# Minibinder mutations against a DUF402 domain-containing protein

The target is a DUF402 domain-containing protein from Bacillales.

Target sequence: MLKRKYGSRYDWKRILKRSYVERYIVSPEFEGYVTLFRMHTVSAPLHKTYEGKSVCIADEGFSWMQHFPTGKRYSVTTVFNGDNEIVQWYIDICSENGYCETNGPWMDDMFLDLIVLPTENSGE

Starting binder: MPTIIIRQKKKNLSEERKKEEKETLKEVKELARKLDSLSYVKAIYKLFKRPLKNNDNGKPKIEIIKN

The two are predicted to dock like this:
Amino acid sequence: MLKRKYGSRYDWKRILKRSYVERYIVSPEFEGYVTLFRMHTVSAPLHKTYEGKSVCIADEGFSWMQHFPTGKRYSVTTVFNGDNEIVQWYIDICSENGYCETNGPWMDDMFLDLIVLPTENSGE
Amino acid sequence: MPTIIIRQKKKNLSEERKKEEKETLKEVKELARKLDSLSYVKAIYKLFKRPLKNNDNGKPKIEIIKN
């Protein structure tokens, strides 16, 4: 069975304190749910290594913004550092995304994702 | 061009699951090439105008903001 992941990441133990908002957007560019949380206190920073380079994706002051496009089989996470600079996106392929009154926007995570590093990171 | 890395999180997928992901992957690859130029995936200020806060128990405070 697929794992349902929520934009709030409410059960992610690394984040000890966070702020969270969610919104449904209708615009010419995008329709769907968007979630944002900011990590105020974490138990430890989280680094990922891509092609030999270490990228911090979670630490104090970081925010994760996630777009849940209505009717699409993917979602997009934008990772902001403490200066609100984008350090990466990742795109999760999912079987569907939806909304739960208790826990907010969700997607049923499948088994493939894409890591997208901003041009500035890849250029230096 | 942004750096794009494709990761497979699980190896033993059924053929049906592999086909579903493959169809979506085509669309997602095109999206990945455009992410740095898409304003809506970058515009943190448009969505949230107030300081973000936790609730008293350390759990996320959920605020529903309607347009």

All structures and binding effects described here are computed predictions, not measurements.

## Mutant 1

Carrying Lys9 to Gln and Leu52 to Phe, the binder is unchanged in predicted binding relative to the starting design, which remains the template. Gln9 gives up lysine's salt bridges to target Asp92, Asp109 and Asp113 but keeps the backbone hydrogen bond to target Phe111. Phe52 reaches target Leu36, which may compensate.

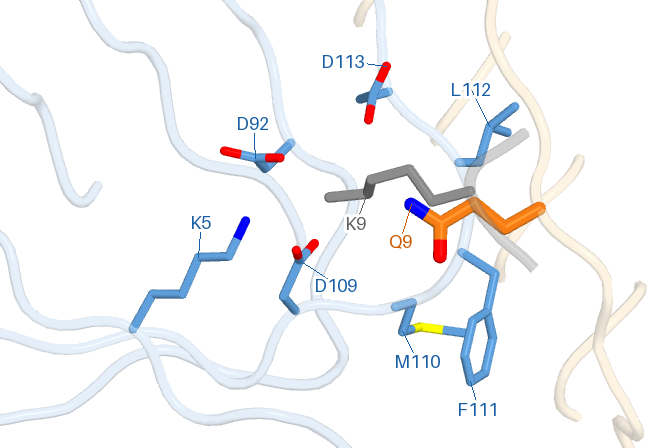
Lys9 to Gln is shown near target Asp92, Asp109 and Asp113, with the old side chain gray, the new one orange and target residues blue. In every panel, a dashed line is a polar contact in that particular model; a bond that most other predictions lack is treated as absent in the text.

## Mutant 2

With Lys10 to Arg and Leu52 to Phe, the binder is expected to bind about as tightly, and the template stays. Arg10 rests against target Phe111 as lysine did. Phe52 adds contact with target Leu36 and Phe37 but loses a hydrogen bond to target Ser19, possibly an even trade.

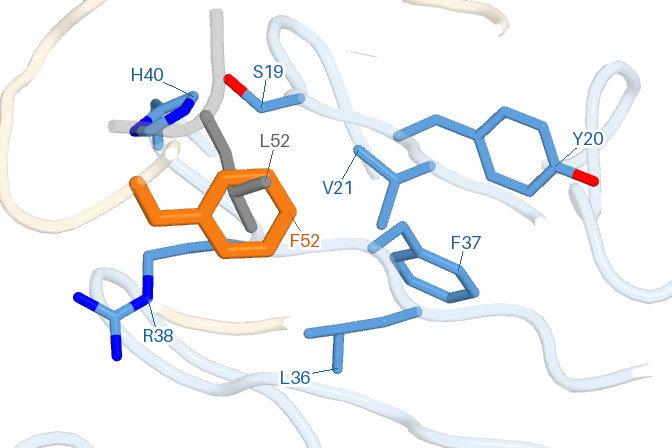
Leu52 to Phe is shown with target Ser19, Val21, Leu36 and Phe37.

## Mutant 3

Asp36 to Arg with Ser39 to Asp has no clear predicted effect, and neither mutation is kept. Arg36 retains contact with target Trp89 and extends to target Pro118 and Thr119, without evident benefit. Ser39 only grazes target Glu29, and Asp39 has no lasting partner.

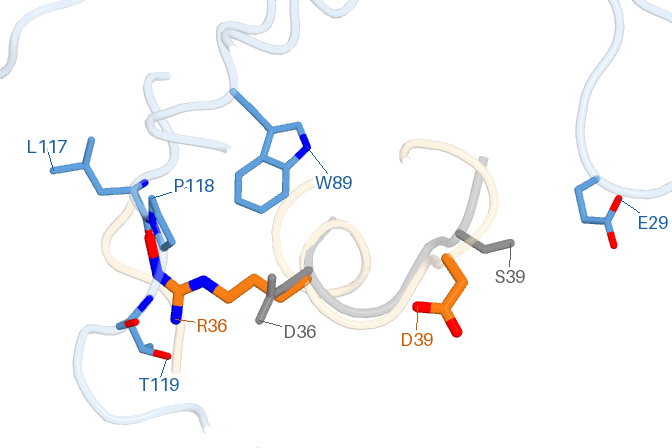
Asp36 to Arg and Ser39 to Asp appear with target Glu29, Trp89 and Pro118.

## Mutant 4

Carrying Lys9 to Arg, Glu21 to Lys and Gly58 to Pro, the binder is predicted to bind better than the template and replaces it. Arg9 keeps the salt bridges to target Asp109 and Asp113, though not Asp92. Lys21 hydrogen-bonds to the target backbone at Met110 instead of Phe111 and Leu112, while Pro58 makes no persistent contact. These contacts do not readily explain the gain.

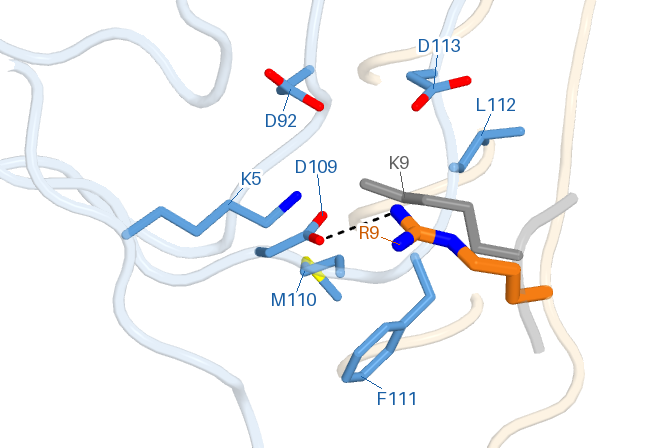
Lys9 to Arg is shown with target Asp92, Asp109, Phe111 and Asp113.

## Mutant 5

The mutant with Leu35 to Phe and Tyr40 to His performs worse than the template in the predictions and is dropped. Phe35 keeps leucine's hydrophobic partners and adds target Val76, but binder Leu31 loses target Ile91. His40 gives up tyrosine's contacts with target Phe30 and His67. Either crowding by Phe35 or the smaller ring of His40 could be responsible.

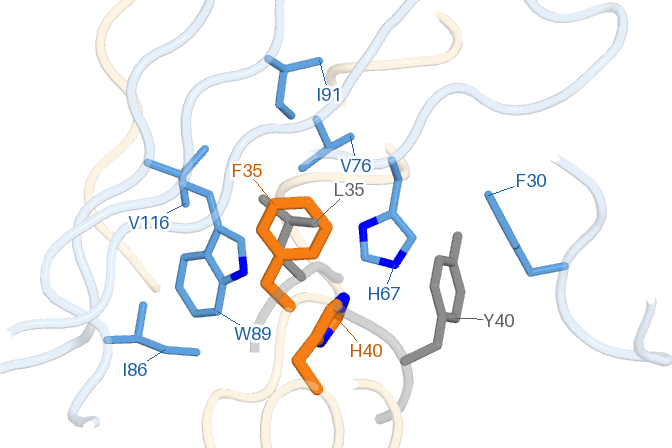
Leu35 to Phe and Tyr40 to His appear with target Phe30, His67, Val76 and Trp89.

## Mutant 6

When the binder is modified by Gln8 to Asp and Lys49 to Leu, its computed affinity holds steady, so the template stands. Asp8 lies against target Leu112 as glutamine did. Leu49 merely brushes target Arg38, and the lysine it replaces has no stable contact to lose.

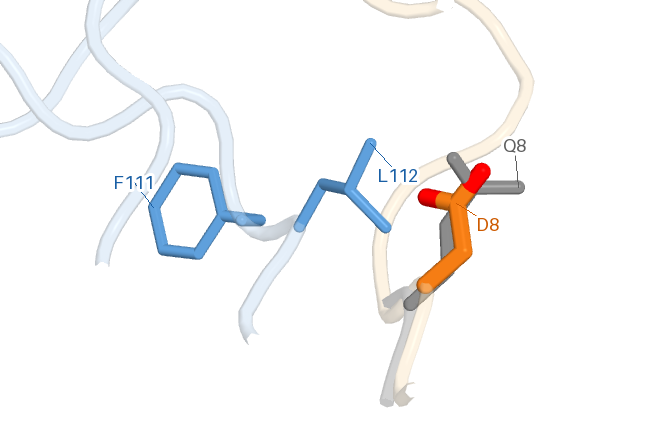
Gln8 to Asp is shown beside target Phe111 and Leu112.

## Mutant 7

Carrying Met1 to Gln and Tyr40 to Leu, the binder is impaired in predicted binding, and neither mutation is kept. Gln1 gains a backbone hydrogen bond to target Thr119. Leu40 touches target Glu29 and Phe30 but loses His67. As with mutant 5, tyrosine's larger ring may suit this aromatic patch better.

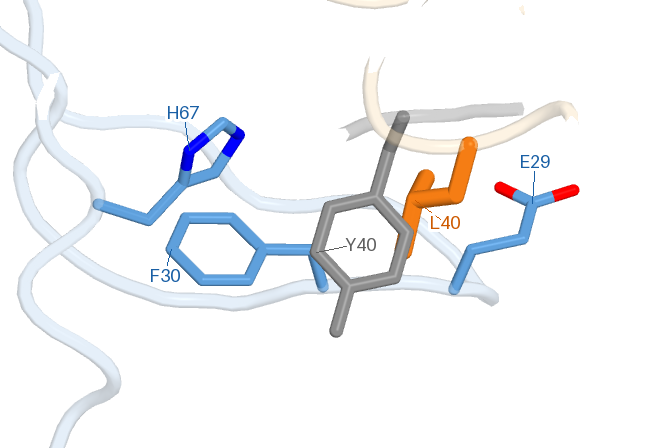
Tyr40 to Leu is shown with target Glu29, Phe30 and His67.

## Mutant 8

With Lys10 to Arg and Lys42 to Tyr, the binder is expected to bind less tightly, so the template stays. Arg10 gains contact with target Phe111 and a hydrogen bond to the backbone of target Met1. Tyr42 keeps target Ile86 and adds Phe80. Losses elsewhere, including binder Leu25 against target Ile93, may outweigh these additions.

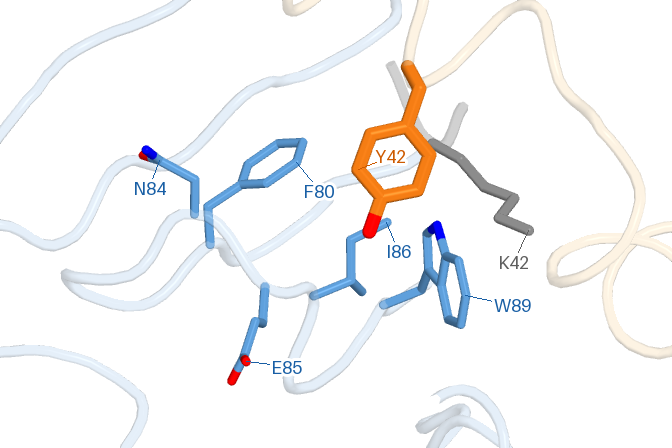
Lys42 to Tyr appears with target Phe80, Asn84 and Ile86.

## Mutant 9

Asp36 to Pro with Val41 to Ile is predicted to be favorable, and this mutant becomes the template. Pro36 stays against target Trp89. Where Val41 makes a backbone hydrogen bond to target Thr78, Ile41 nestles against both Thr78 and His67 of the target. Proline's nonpolar ring may suit the tryptophan, and isoleucine may fill more space, but their contributions cannot be separated.

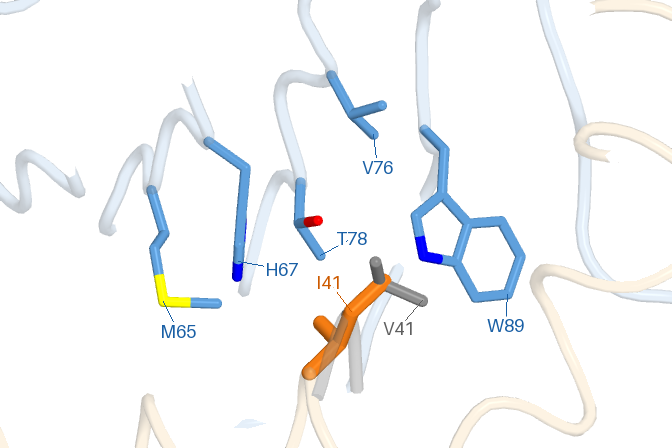
Val41 to Ile is shown with target Met65, His67 and Thr78.

## Mutant 10

Carrying Lys21 to Leu and Asn67 to Glu, the binder is modelled as binding worse than the template and is set aside. Leu21 gains target Ile93 but loses target Met110, including the hydrogen bond to its backbone. Binder position 67 stays off the interface, so losing the polar group at position 21 is the likelier cause.

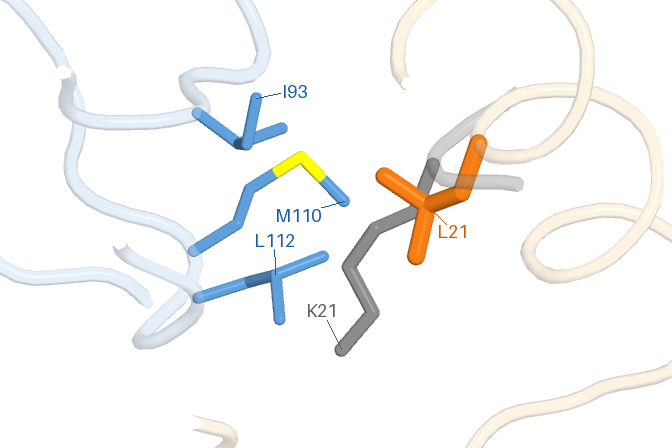
Lys21 to Leu is shown with target Ile93, Met110 and Leu112.

## Mutant 11

The mutant with Gln8 to Asp and Lys49 to Leu outperforms the template in the predictions, and both mutations are carried forward. Asp8 preserves the contact with target Leu112. In this template, Lys49 hydrogen-bonds to target Asn84 but sits close to the positive target Arg38, so neutral leucine plausibly relieves repulsion. That close approach is absent before Pro36 and Ile41 arrive, which may explain why the same pair makes no difference in mutant 6.

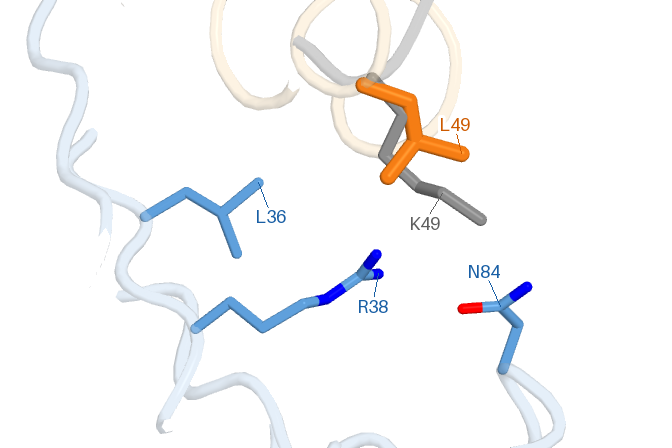
Lys49 to Leu appears with target Leu36, Arg38 and Asn84.

## Mutant 12

When the binder is modified by Met1 to Gln and Leu13 to His, its computed affinity stays about level, and neither mutation is kept. Gln1, like methionine, only skims target Thr119. His13 meets target Met110 more fully than leucine does, apparently to little effect.

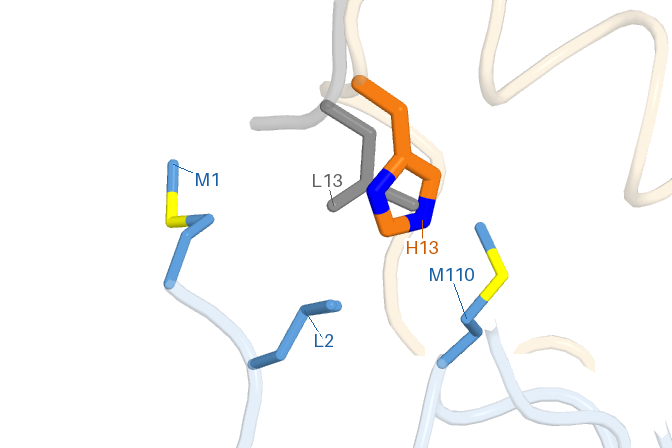
Leu13 to His is shown with target Met1, Leu2 and Met110.

## Mutant 13

Carrying Tyr40 to Leu, Lys42 to Tyr and Pro60 to Ala, the binder is weaker in predicted binding than the template, which is retained. Leu40 has little of tyrosine's contact with target Glu29 and Phe30, Tyr42 again adds target Phe80, and Ala60 loses a faint contact with target Glu22. The first two mutations each appear in earlier weakened mutants, so either may contribute.

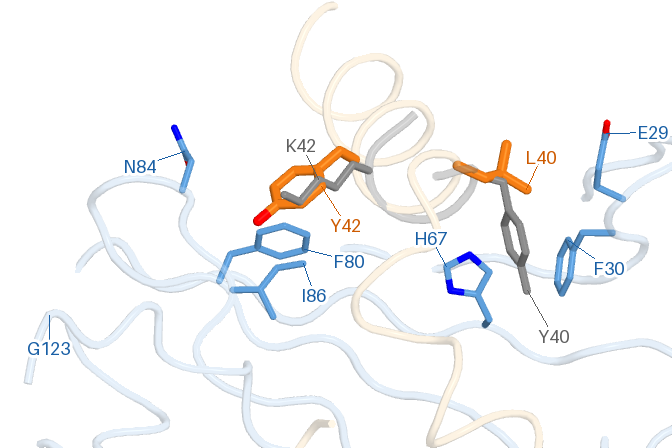
Tyr40 to Leu and Lys42 to Tyr appear with target Glu29, Phe30, Phe80 and Ile86.

## Mutant 14

With Glu20 to Ile and Tyr45 to Phe, the binder is expected to bind about as tightly, leaving the template in place. Ile20 trades a salt bridge to target Arg73 for contact with target Met110. Phe45 loses hydrogen bonds to target Arg38 and Asn84 but stays against target Leu36, Met65 and Phe80, suggesting that the ring matters more than the hydroxyl.

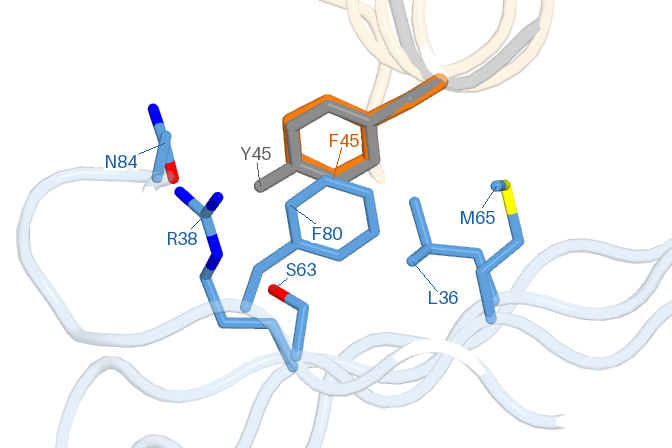
Tyr45 to Phe is shown with target Leu36, Arg38, Met65, Phe80 and Asn84.

## Mutant 15

Arg9 to Val with Leu49 to His is predicted to be unfavorable and is dropped. Val9 keeps the backbone hydrogen bond to target Phe111 but cannot form salt bridges with target Asp109 and Asp113. His49, like leucine, hardly meets the target. Since glutamine is tolerated at position 9 in mutant 1, the cost may come from placing a short nonpolar group beside acids, more than from losing the charge alone.

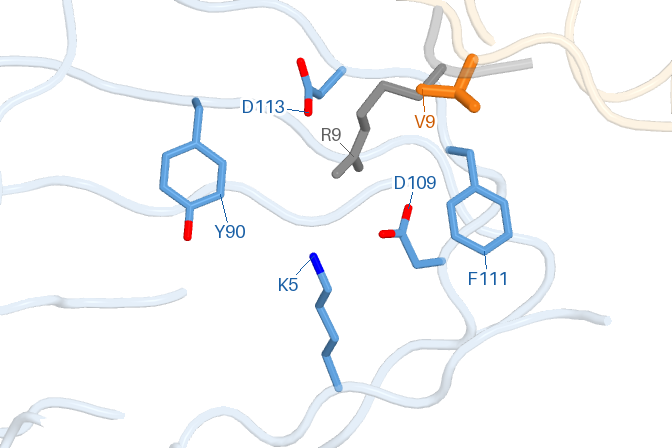
Arg9 to Val is shown with target Asp109, Phe111 and Asp113.

## Mutant 16

Carrying Lys10 to Arg and Leu31 to Glu, the binder is predicted to bind far worse than the template and is discarded. Binder position 10 remains marginal, and arginine is tolerated there in mutant 2. Leu31 sits against target Tyr74 and Ile91, whereas Glu31 scarcely reaches the tyrosine. A charge on this hydrophobic surface probably accounts for most of the loss.

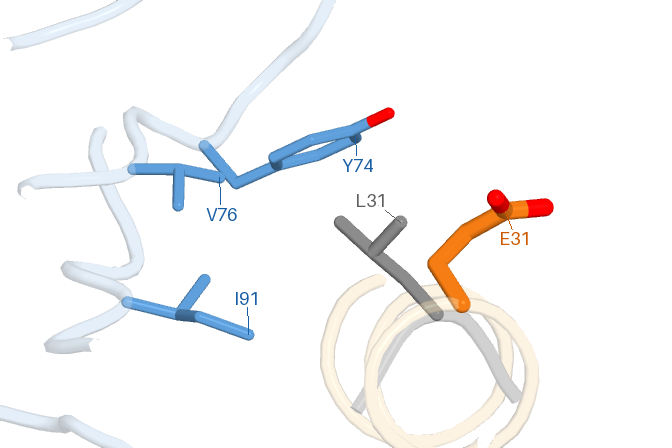
Leu31 to Glu appears with target Tyr74, Val76 and Ile91.

## Mutant 17

The mutant with Met1 to Gln, Ile6 to Val and Tyr40 to Leu performs worse than the template in the predictions and is not kept. Gln1 stays peripheral, and the smaller Val6 still touches target Leu114. Leu40 loses target Phe30, and binder Ile41 loses target His67. Removing Tyr40 is again a plausible cause, though Val6 may contribute.

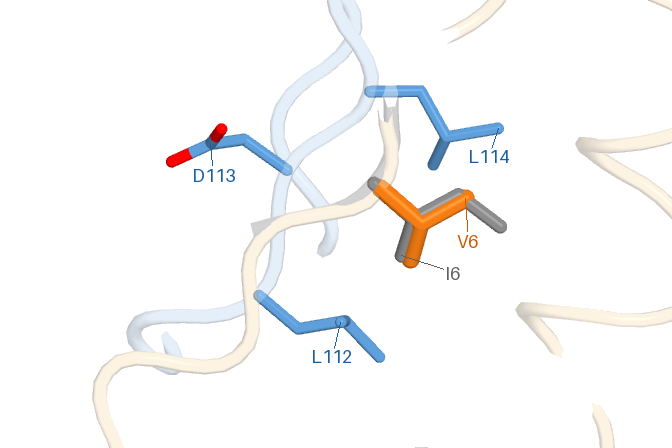
Ile6 to Val is shown with target Leu112, Asp113 and Leu114.

## The resulting design

Mutant 11 is the best overall, with a confidently modelled interface and far better predicted binding than the start. It carries Gln8 to Asp, Lys9 to Arg, Glu21 to Lys, Asp36 to Pro, Val41 to Ile, Lys49 to Leu and Gly58 to Pro.

Final binder: MPTIIIRDRKKNLSEERKKEKKETLKEVKELARKLPSLSYIKAIYKLFLRPLKNNDNPKPKIEIIKN

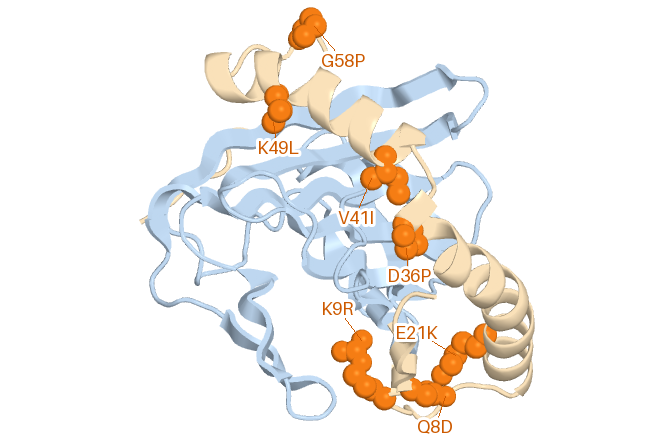
The final complex shows the target in pale blue and the binder in pale orange, with mutated side chains as orange spheres.

## What this target wants from a binder

The predictions favor a binder whose backbone at positions 3, 5, 7 and 9 pairs with target Leu117, Ile115, Asp113 and Phe111. Long polar side chains appear to suit this edge, with binder Arg7 and Arg9 facing the target's aspartates and binder Lys21 beside target Met110.

On the first helix, they favor hydrophobic residues at binder positions 25, 28, 31 and 35, covering target Tyr74, Trp89, Ile91 and Leu114. They also favor binder Pro36 together with Ile41, Tyr40 against target Phe30, and an aromatic ring at position 45 near target Met65 and Phe80. In that setting, neutral Leu49 near target Arg38 is preferred when paired with binder Asp8.

The predictions most strongly disfavor the mutant with glutamate at binder position 31. They also argue against histidine or leucine at 40, tyrosine at 42, leucine at 21 and valine at 9. Every mutant combines mutations, so preferences at single positions remain inferences.